The target is lactoylglutathione lyase.

Target sequence: MAEPQPATGLTDEVALSCCSDPDPSTKDFLLQQTMLRIKDPKKSLDFYTRVLGMTLIQKLDFPTMNFSLYFLAYEDKNDFPKDKNEKMAWVFSRKATLELTHNWGTENDETQSYHNGNSDPRGFGHIGIAVPDVYGACKRFEELGVKFVKKPDDGKMKGLAFIQDPDGYWIEILNPNKIAATISS

Starting nanobody, numbered sequentially along the chain rather than by an antibody scheme: QVQLVESGGGLVQAGASLRLSCAASGSGVSVDRYANGWYRQAPGKQRELVAAIAAGSNVTNYADSVKGRFTISRDRAKNMVYLQMNSLKPEDTAVYYCNFAEPTSIVAIESWGQGTQVTVSS

Nothing here rests on binding measurements; every structure and outcome is a prediction.

Step 1 makes the mutations S105→H and I106→L in the nanobody's CDR3, and the result scores about level with the starting design. The serine only grazes the target, whereas the histidine hydrogen-bonds to target Q33 and E99 and rests against F71 and F92. Binder residue 106 exchanges one aromatic partner on the target, F62, for another, F92. The added contacts bring no clear net gain, so the starting design remains the incumbent, the best so far and the base for the next step.

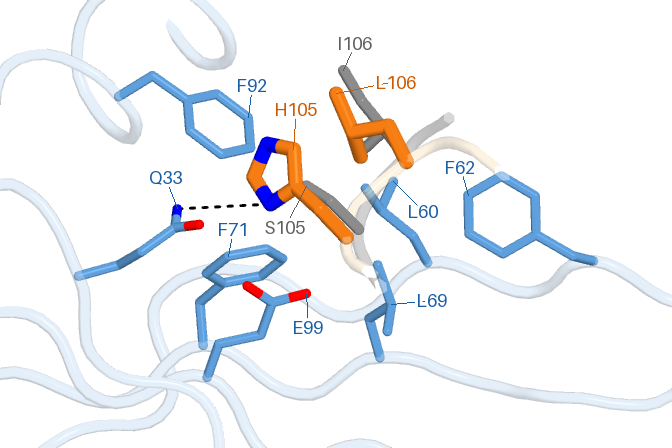
S105→H and I106→L with target Q33, F62, F71, F92 and E99, showing old side chains in gray, new ones in orange and target residues in blue. Each close-up shows one of several predicted models, with close polar atoms joined by dashes; the text follows the consensus of the predictions, so the two can differ.

Step 2 tries T60→N in CDR2, which leaves the prediction essentially unchanged. Threonine and asparagine both make only marginal contact with target N66. Exchanging small polar residues at the fringe of the interface seems to matter little here, and T60 stays.

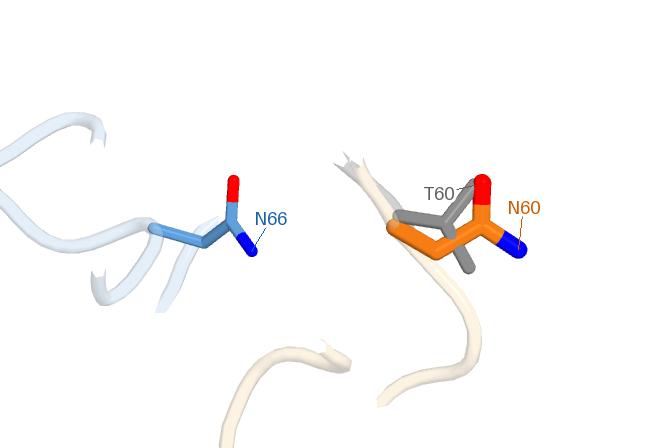
T60→N near target N66.

Step 3 combines V59→Y in CDR2 with T104→V in CDR3, and the pair comes out ahead in the prediction. Like the valine before it, binder Y59 lies against target N66 and W104, but its ring offers a broader surface to the tryptophan. Binder residue 104 swaps a hydroxyl for a methyl group, keeping faint contact with target M35 and E99 and losing it with R37. Better aromatic packing is a plausible explanation, though either mutation could be responsible. Both enter the new incumbent.

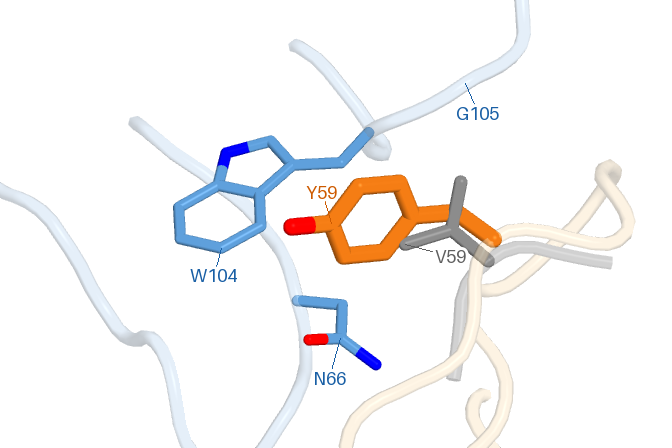
V59→Y with target N66, W104 and G105.

Step 4, A55→P in CDR2, scores below the incumbent. Proline keeps the alanine's contact with target N103, but binder E110, over in CDR3, loses its contact with target M65. Proline restricts the backbone and removes an amide hydrogen, so it may shift how the nanobody sits. A55 is retained.

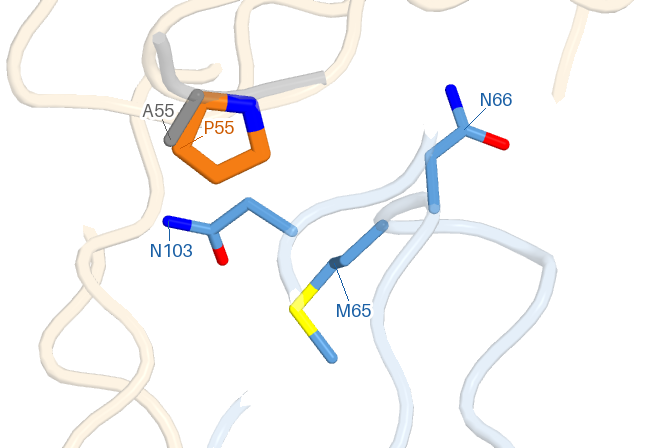
A55→P with target M65, N66 and N103.

Step 5 brings G56→N in CDR2 together with I106→V and A108→P in CDR3, and the calculation favors the result. The glycine only skims target T106 and Q112, while the asparagine hydrogen-bonds to target N103 and Y114 and leans on the tyrosine. The isoleucine is only loosely engaged in the incumbent, and the smaller valine settles against target L60, F71 and F92. The proline extends the alanine's contact with target M65 to F62 and F67. Elsewhere, binder V104 closes onto target M35, and binder S105 gives up a hydrogen bond to target E99.

Compact nonpolar side chains are a natural match for this patch of leucine, methionine and phenylalanine, but their contribution cannot be separated from the asparagine's. All three mutations are carried forward.

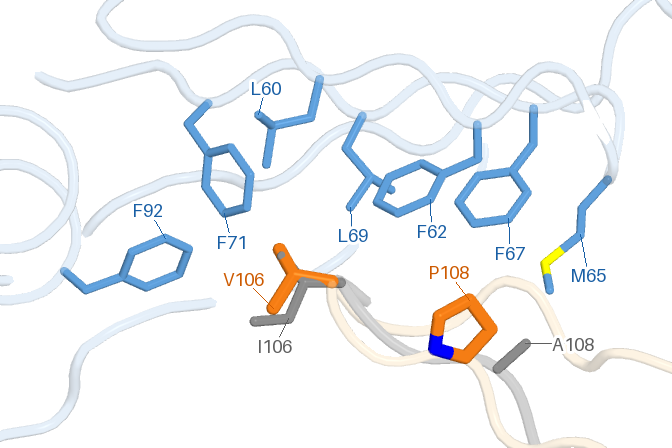
I106→V and A108→P among target L60, F62, M65, F67, F71 and F92.

Step 6 is I53→T in CDR2, and this design is predicted to bind more tightly. The isoleucine hardly reaches target N66, whereas with threonine the backbone at position 53 hydrogen-bonds to it. Since the bond comes from the main chain, the side chain probably helps indirectly, by letting the loop settle differently. Binder N56 loses its hydrogen bonds to target N103 and Y114, and binder S57 its contact with target T106, so these appear dispensable. T53 joins the incumbent.

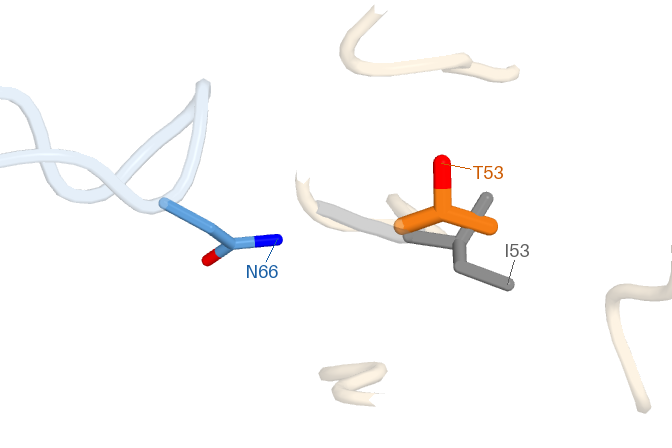
I53→T beside target N66.

Step 7 makes S57→K in CDR2 and falls far behind in the prediction. The serine hydrogen-bonds to the backbone of target W104 and sits against G105. With lysine, no reliable model of the complex emerges, so there are no new contacts to read. A long, charged side chain may be unable to reproduce such a close approach to the target's main chain. S57 stays.

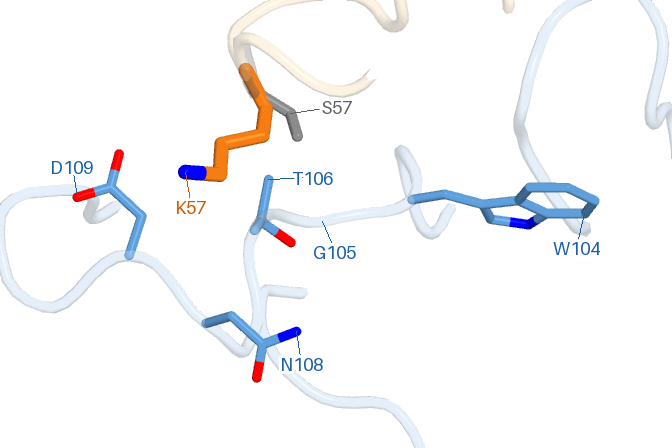
S57→K near target W104, G105, T106, N108 and D109.

Step 8 pairs A52→L in CDR2 with P103→A in CDR3, a combination strongly disfavored by the calculation. In the incumbent, binder A52 lightly brushes target T64 and N66, and binder P103 rests on target F67. The mutant cannot be placed on the target with confidence. Added bulk at 52 or the loss of the proline ring could each be the cause, and neither mutation is kept.

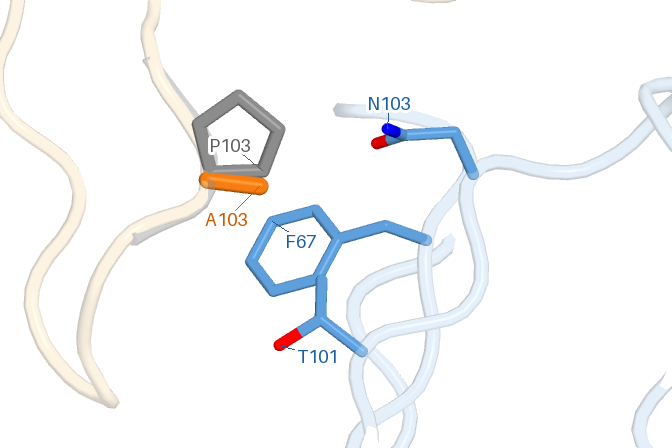
P103→A with target F67, T101 and N103.

Step 9, with N61→T in CDR2 and A101→H in CDR3, comes out behind in the prediction. Threonine preserves the asparagine's hydrogen bond to target N66, and histidine touches target M65 as the alanine does. Binder Y59 gains a contact with target G105, while binder E110 loses M65. The contacts change too little to explain the drop well, and the incumbent stands.

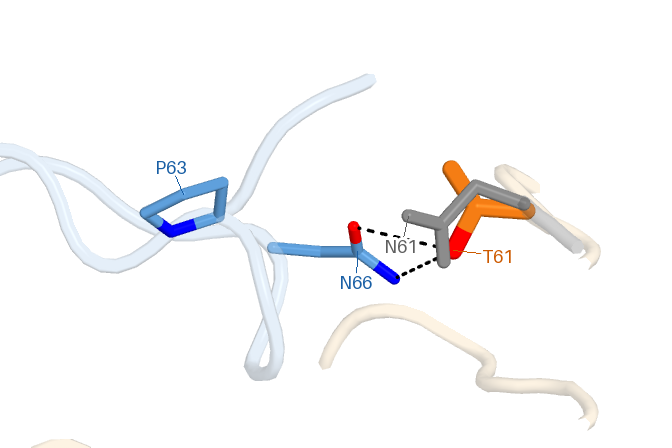
N61→T with target P63 and N66.

Step 10 makes A52→L, A55→Q and Y59→Q, all in CDR2, and scores far below the incumbent. The model offers no trustworthy binding arrangement. The mutations enlarge the alanines next to target T64, N66 and N103, and remove the aromatic ring from target W104. A52→L is shared with step 8, which makes it a suspect without clearing the glutamines. All three are discarded.

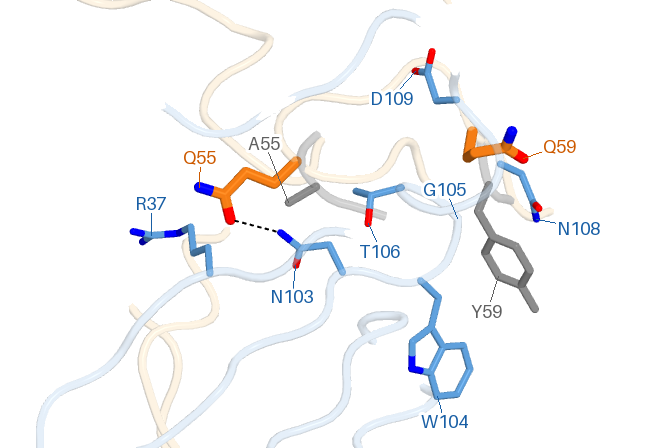
Y59→Q and A55→Q near target R37, N103, W104, G105 and T106.

Step 11 joins N61→D in CDR2 to P103→G and S105→L in CDR3, and the design is predicted to bind much more weakly. Aspartate loses the hydrogen bond to target N66, glycine keeps only a trace of the proline's contact with target F67, and leucine engages the target no better than serine. Binder Y59 picks up target G105, but binder S57 loses it, and binder E110 leaves target M65. Loosening both loops at once could account for the decline, though the individual costs are unknown. The incumbent is unchanged.

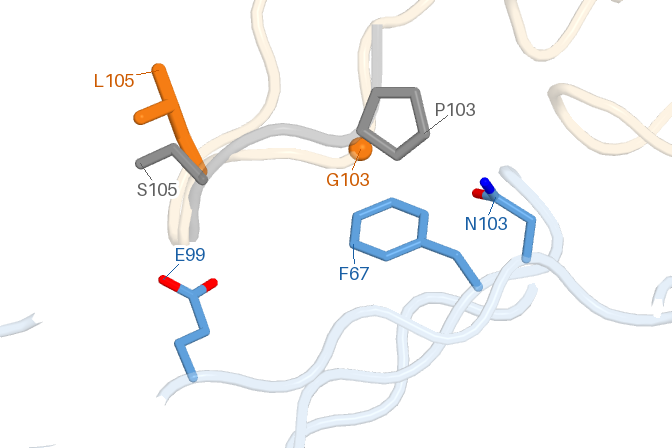
S105→L and P103→G with target F67, E99 and N103.

Step 12 tries T53→I and N61→D in CDR2 with S105→V in CDR3, and the calculation heavily disfavors it. Where the nanobody would sit is left uncertain. Binder T53 and N61 both hydrogen-bond to target N66 in the incumbent, and earlier designs with isoleucine or aspartate at those positions lack the corresponding bond. Weaker anchoring on N66 is therefore a reasonable guess, although the valine, which replaces a serine at the edge of target E99, may contribute. Nothing is adopted.

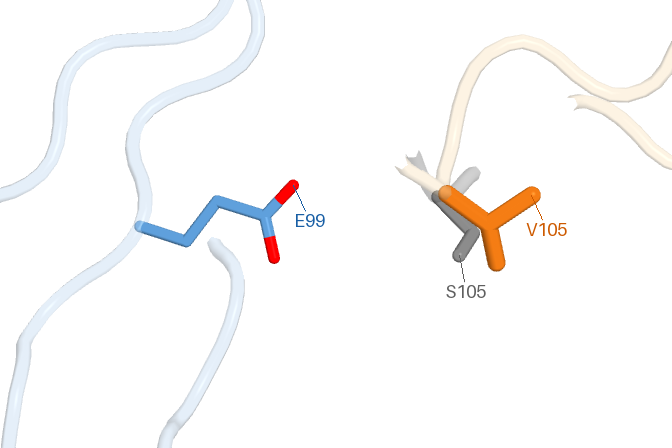
S105→V near target E99.

Step 13, S57→H, scores well below the incumbent, by a large margin. The histidine hydrogen-bonds to the backbone of target G105 and lies against G105, T106 and D109, but the serine's bond to the backbone of target W104 is gone. Touching more of this loop does not compensate, which suggests that the serine's particular geometry matters. It is retained.

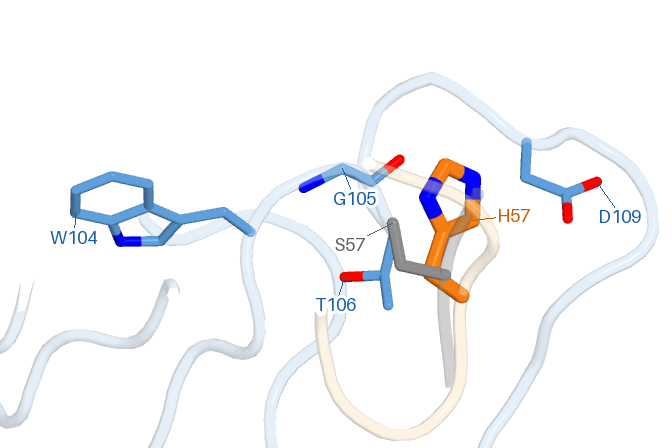
S57→H with target W104, G105, T106 and D109.

Step 14 makes A52→L alone, and it comes out far behind in the prediction. Leucine presses against target T64, M65 and N66, where alanine makes only light contact. Binder N56 regains its hydrogen bond to target N103 and binder V106 reaches target F62, but framework residue L49 loses target T64. The leucine may act as a wedge in a space that suits a methyl group. It is costly enough by itself that steps 8 and 10 say little about their other mutations. A52 stays.

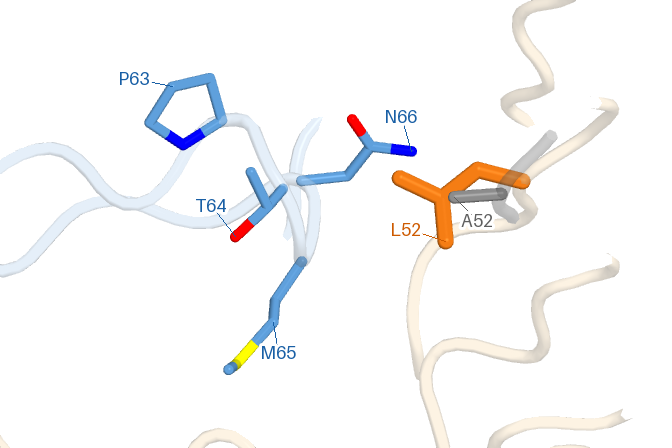
A52→L against target P63, T64, M65 and N66.

Step 15 combines T53→I, A54→G and Y59→S in CDR2, and predicted binding is far weaker. No dependable complex is obtained. All three original residues engage target N66, T53 through its backbone and A54 and Y59 by packing, and the tyrosine also covers target W104. Stripping this cluster probably removes too much support, and the mutations are dropped.

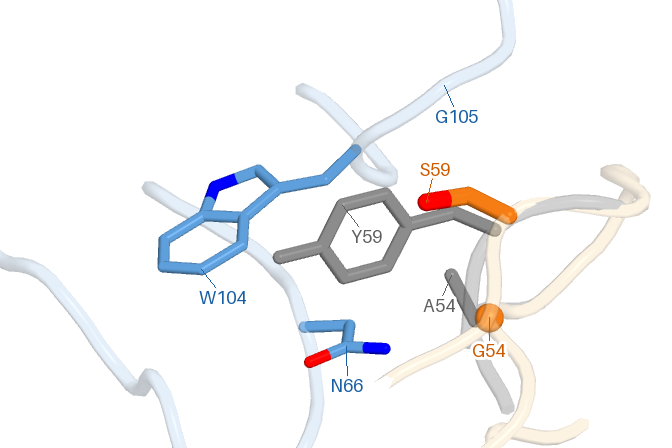
Y59→S and A54→G near target N66, W104 and G105.

Step 16 makes S57→A and Y59→T in CDR2, and the pair is disfavored by the calculation. Alanine touches target G105 and T106 but cannot make the serine's hydrogen bond to the backbone of target W104. Threonine now bonds to that backbone instead, while giving up the tyrosine's packing with target N66 and W104. The replacement bond may explain why the loss is smaller than with lysine or histidine at 57. The incumbent holds.

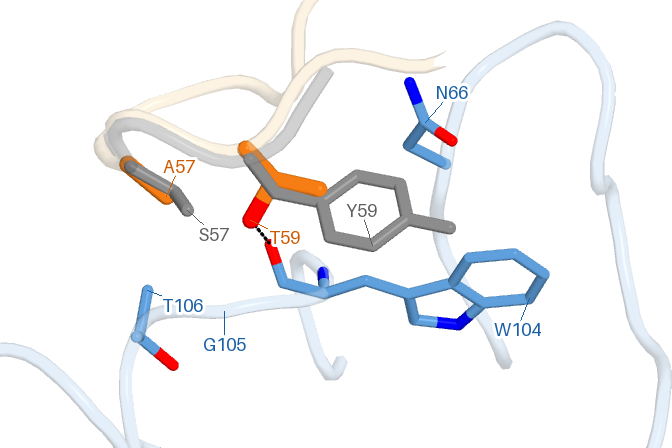
S57→A and Y59→T with target N66, W104, G105 and T106.

Step 17, S57→G, scores far below the incumbent. The prediction finds no convincing placement for the nanobody. Glycine adds no bulk, so crowding cannot explain every loss at this position. A better inference is that the site favors a small side chain able to hydrogen-bond to the backbone of target W104. S57 is kept.

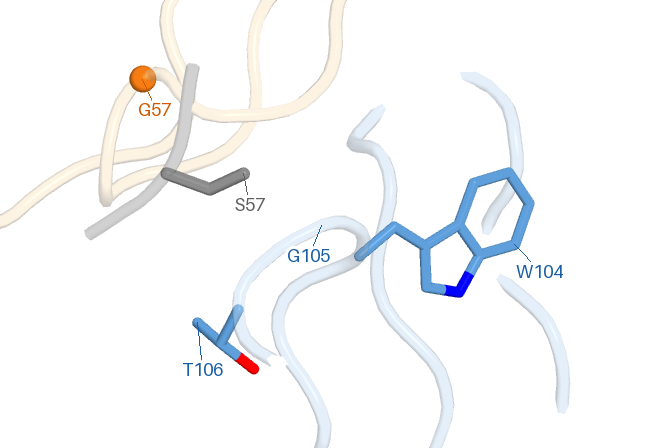
S57→G near target W104, G105 and T106.

The best design overall is the incumbent from step 6, carrying I53→T, G56→N, V59→Y, T104→V, I106→V and A108→P. It scores far above the starting design, and its interface is predicted with confidence.

Final sequence: QVQLVESGGGLVQAGASLRLSCAASGSGVSVDRYANGWYRQAPGKQRELVAATAANSNYTNYADSVKGRFTISRDRAKNMVYLQMNSLKPEDTAVYYCNFAEPVSVVPIESWGQGTQVTVSS

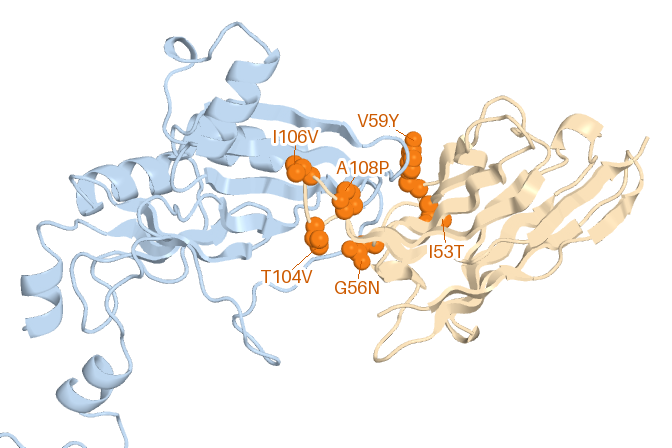
The final complex, with the target in pale blue, the nanobody in pale orange and side chains that differ from the start as orange spheres.

The predictions favor a close, partly polar fit from CDR2. Target N66 is its hub, hydrogen-bonded by the backbone of binder T53 and by N61, and flanked by binder A54 and Y59. Target W104 is best met by serine at binder 57, bonding to its backbone, with the aromatic Y59 alongside. Binder A55 and N56 rest on target N103 and Y114, and framework L49 covers target T64.

For CDR3, the predictions favor mostly compact nonpolar residues, although these mutations were only tried in combination. Binder P103 and P108 meet target F67, V104 meets M35, and V106 meets F71, while binder A101, P108, E110 and CDR1 residue A35 surround target M65.

The calculation argues most clearly against leucine at binder 52, proline at 55, and lysine, histidine or glycine at 57. It also disfavors the combinations that strip contacts from target N66 or F67. Added contacts alone do not improve the prediction, and can accompany a large loss when they displace a well-fitted interaction.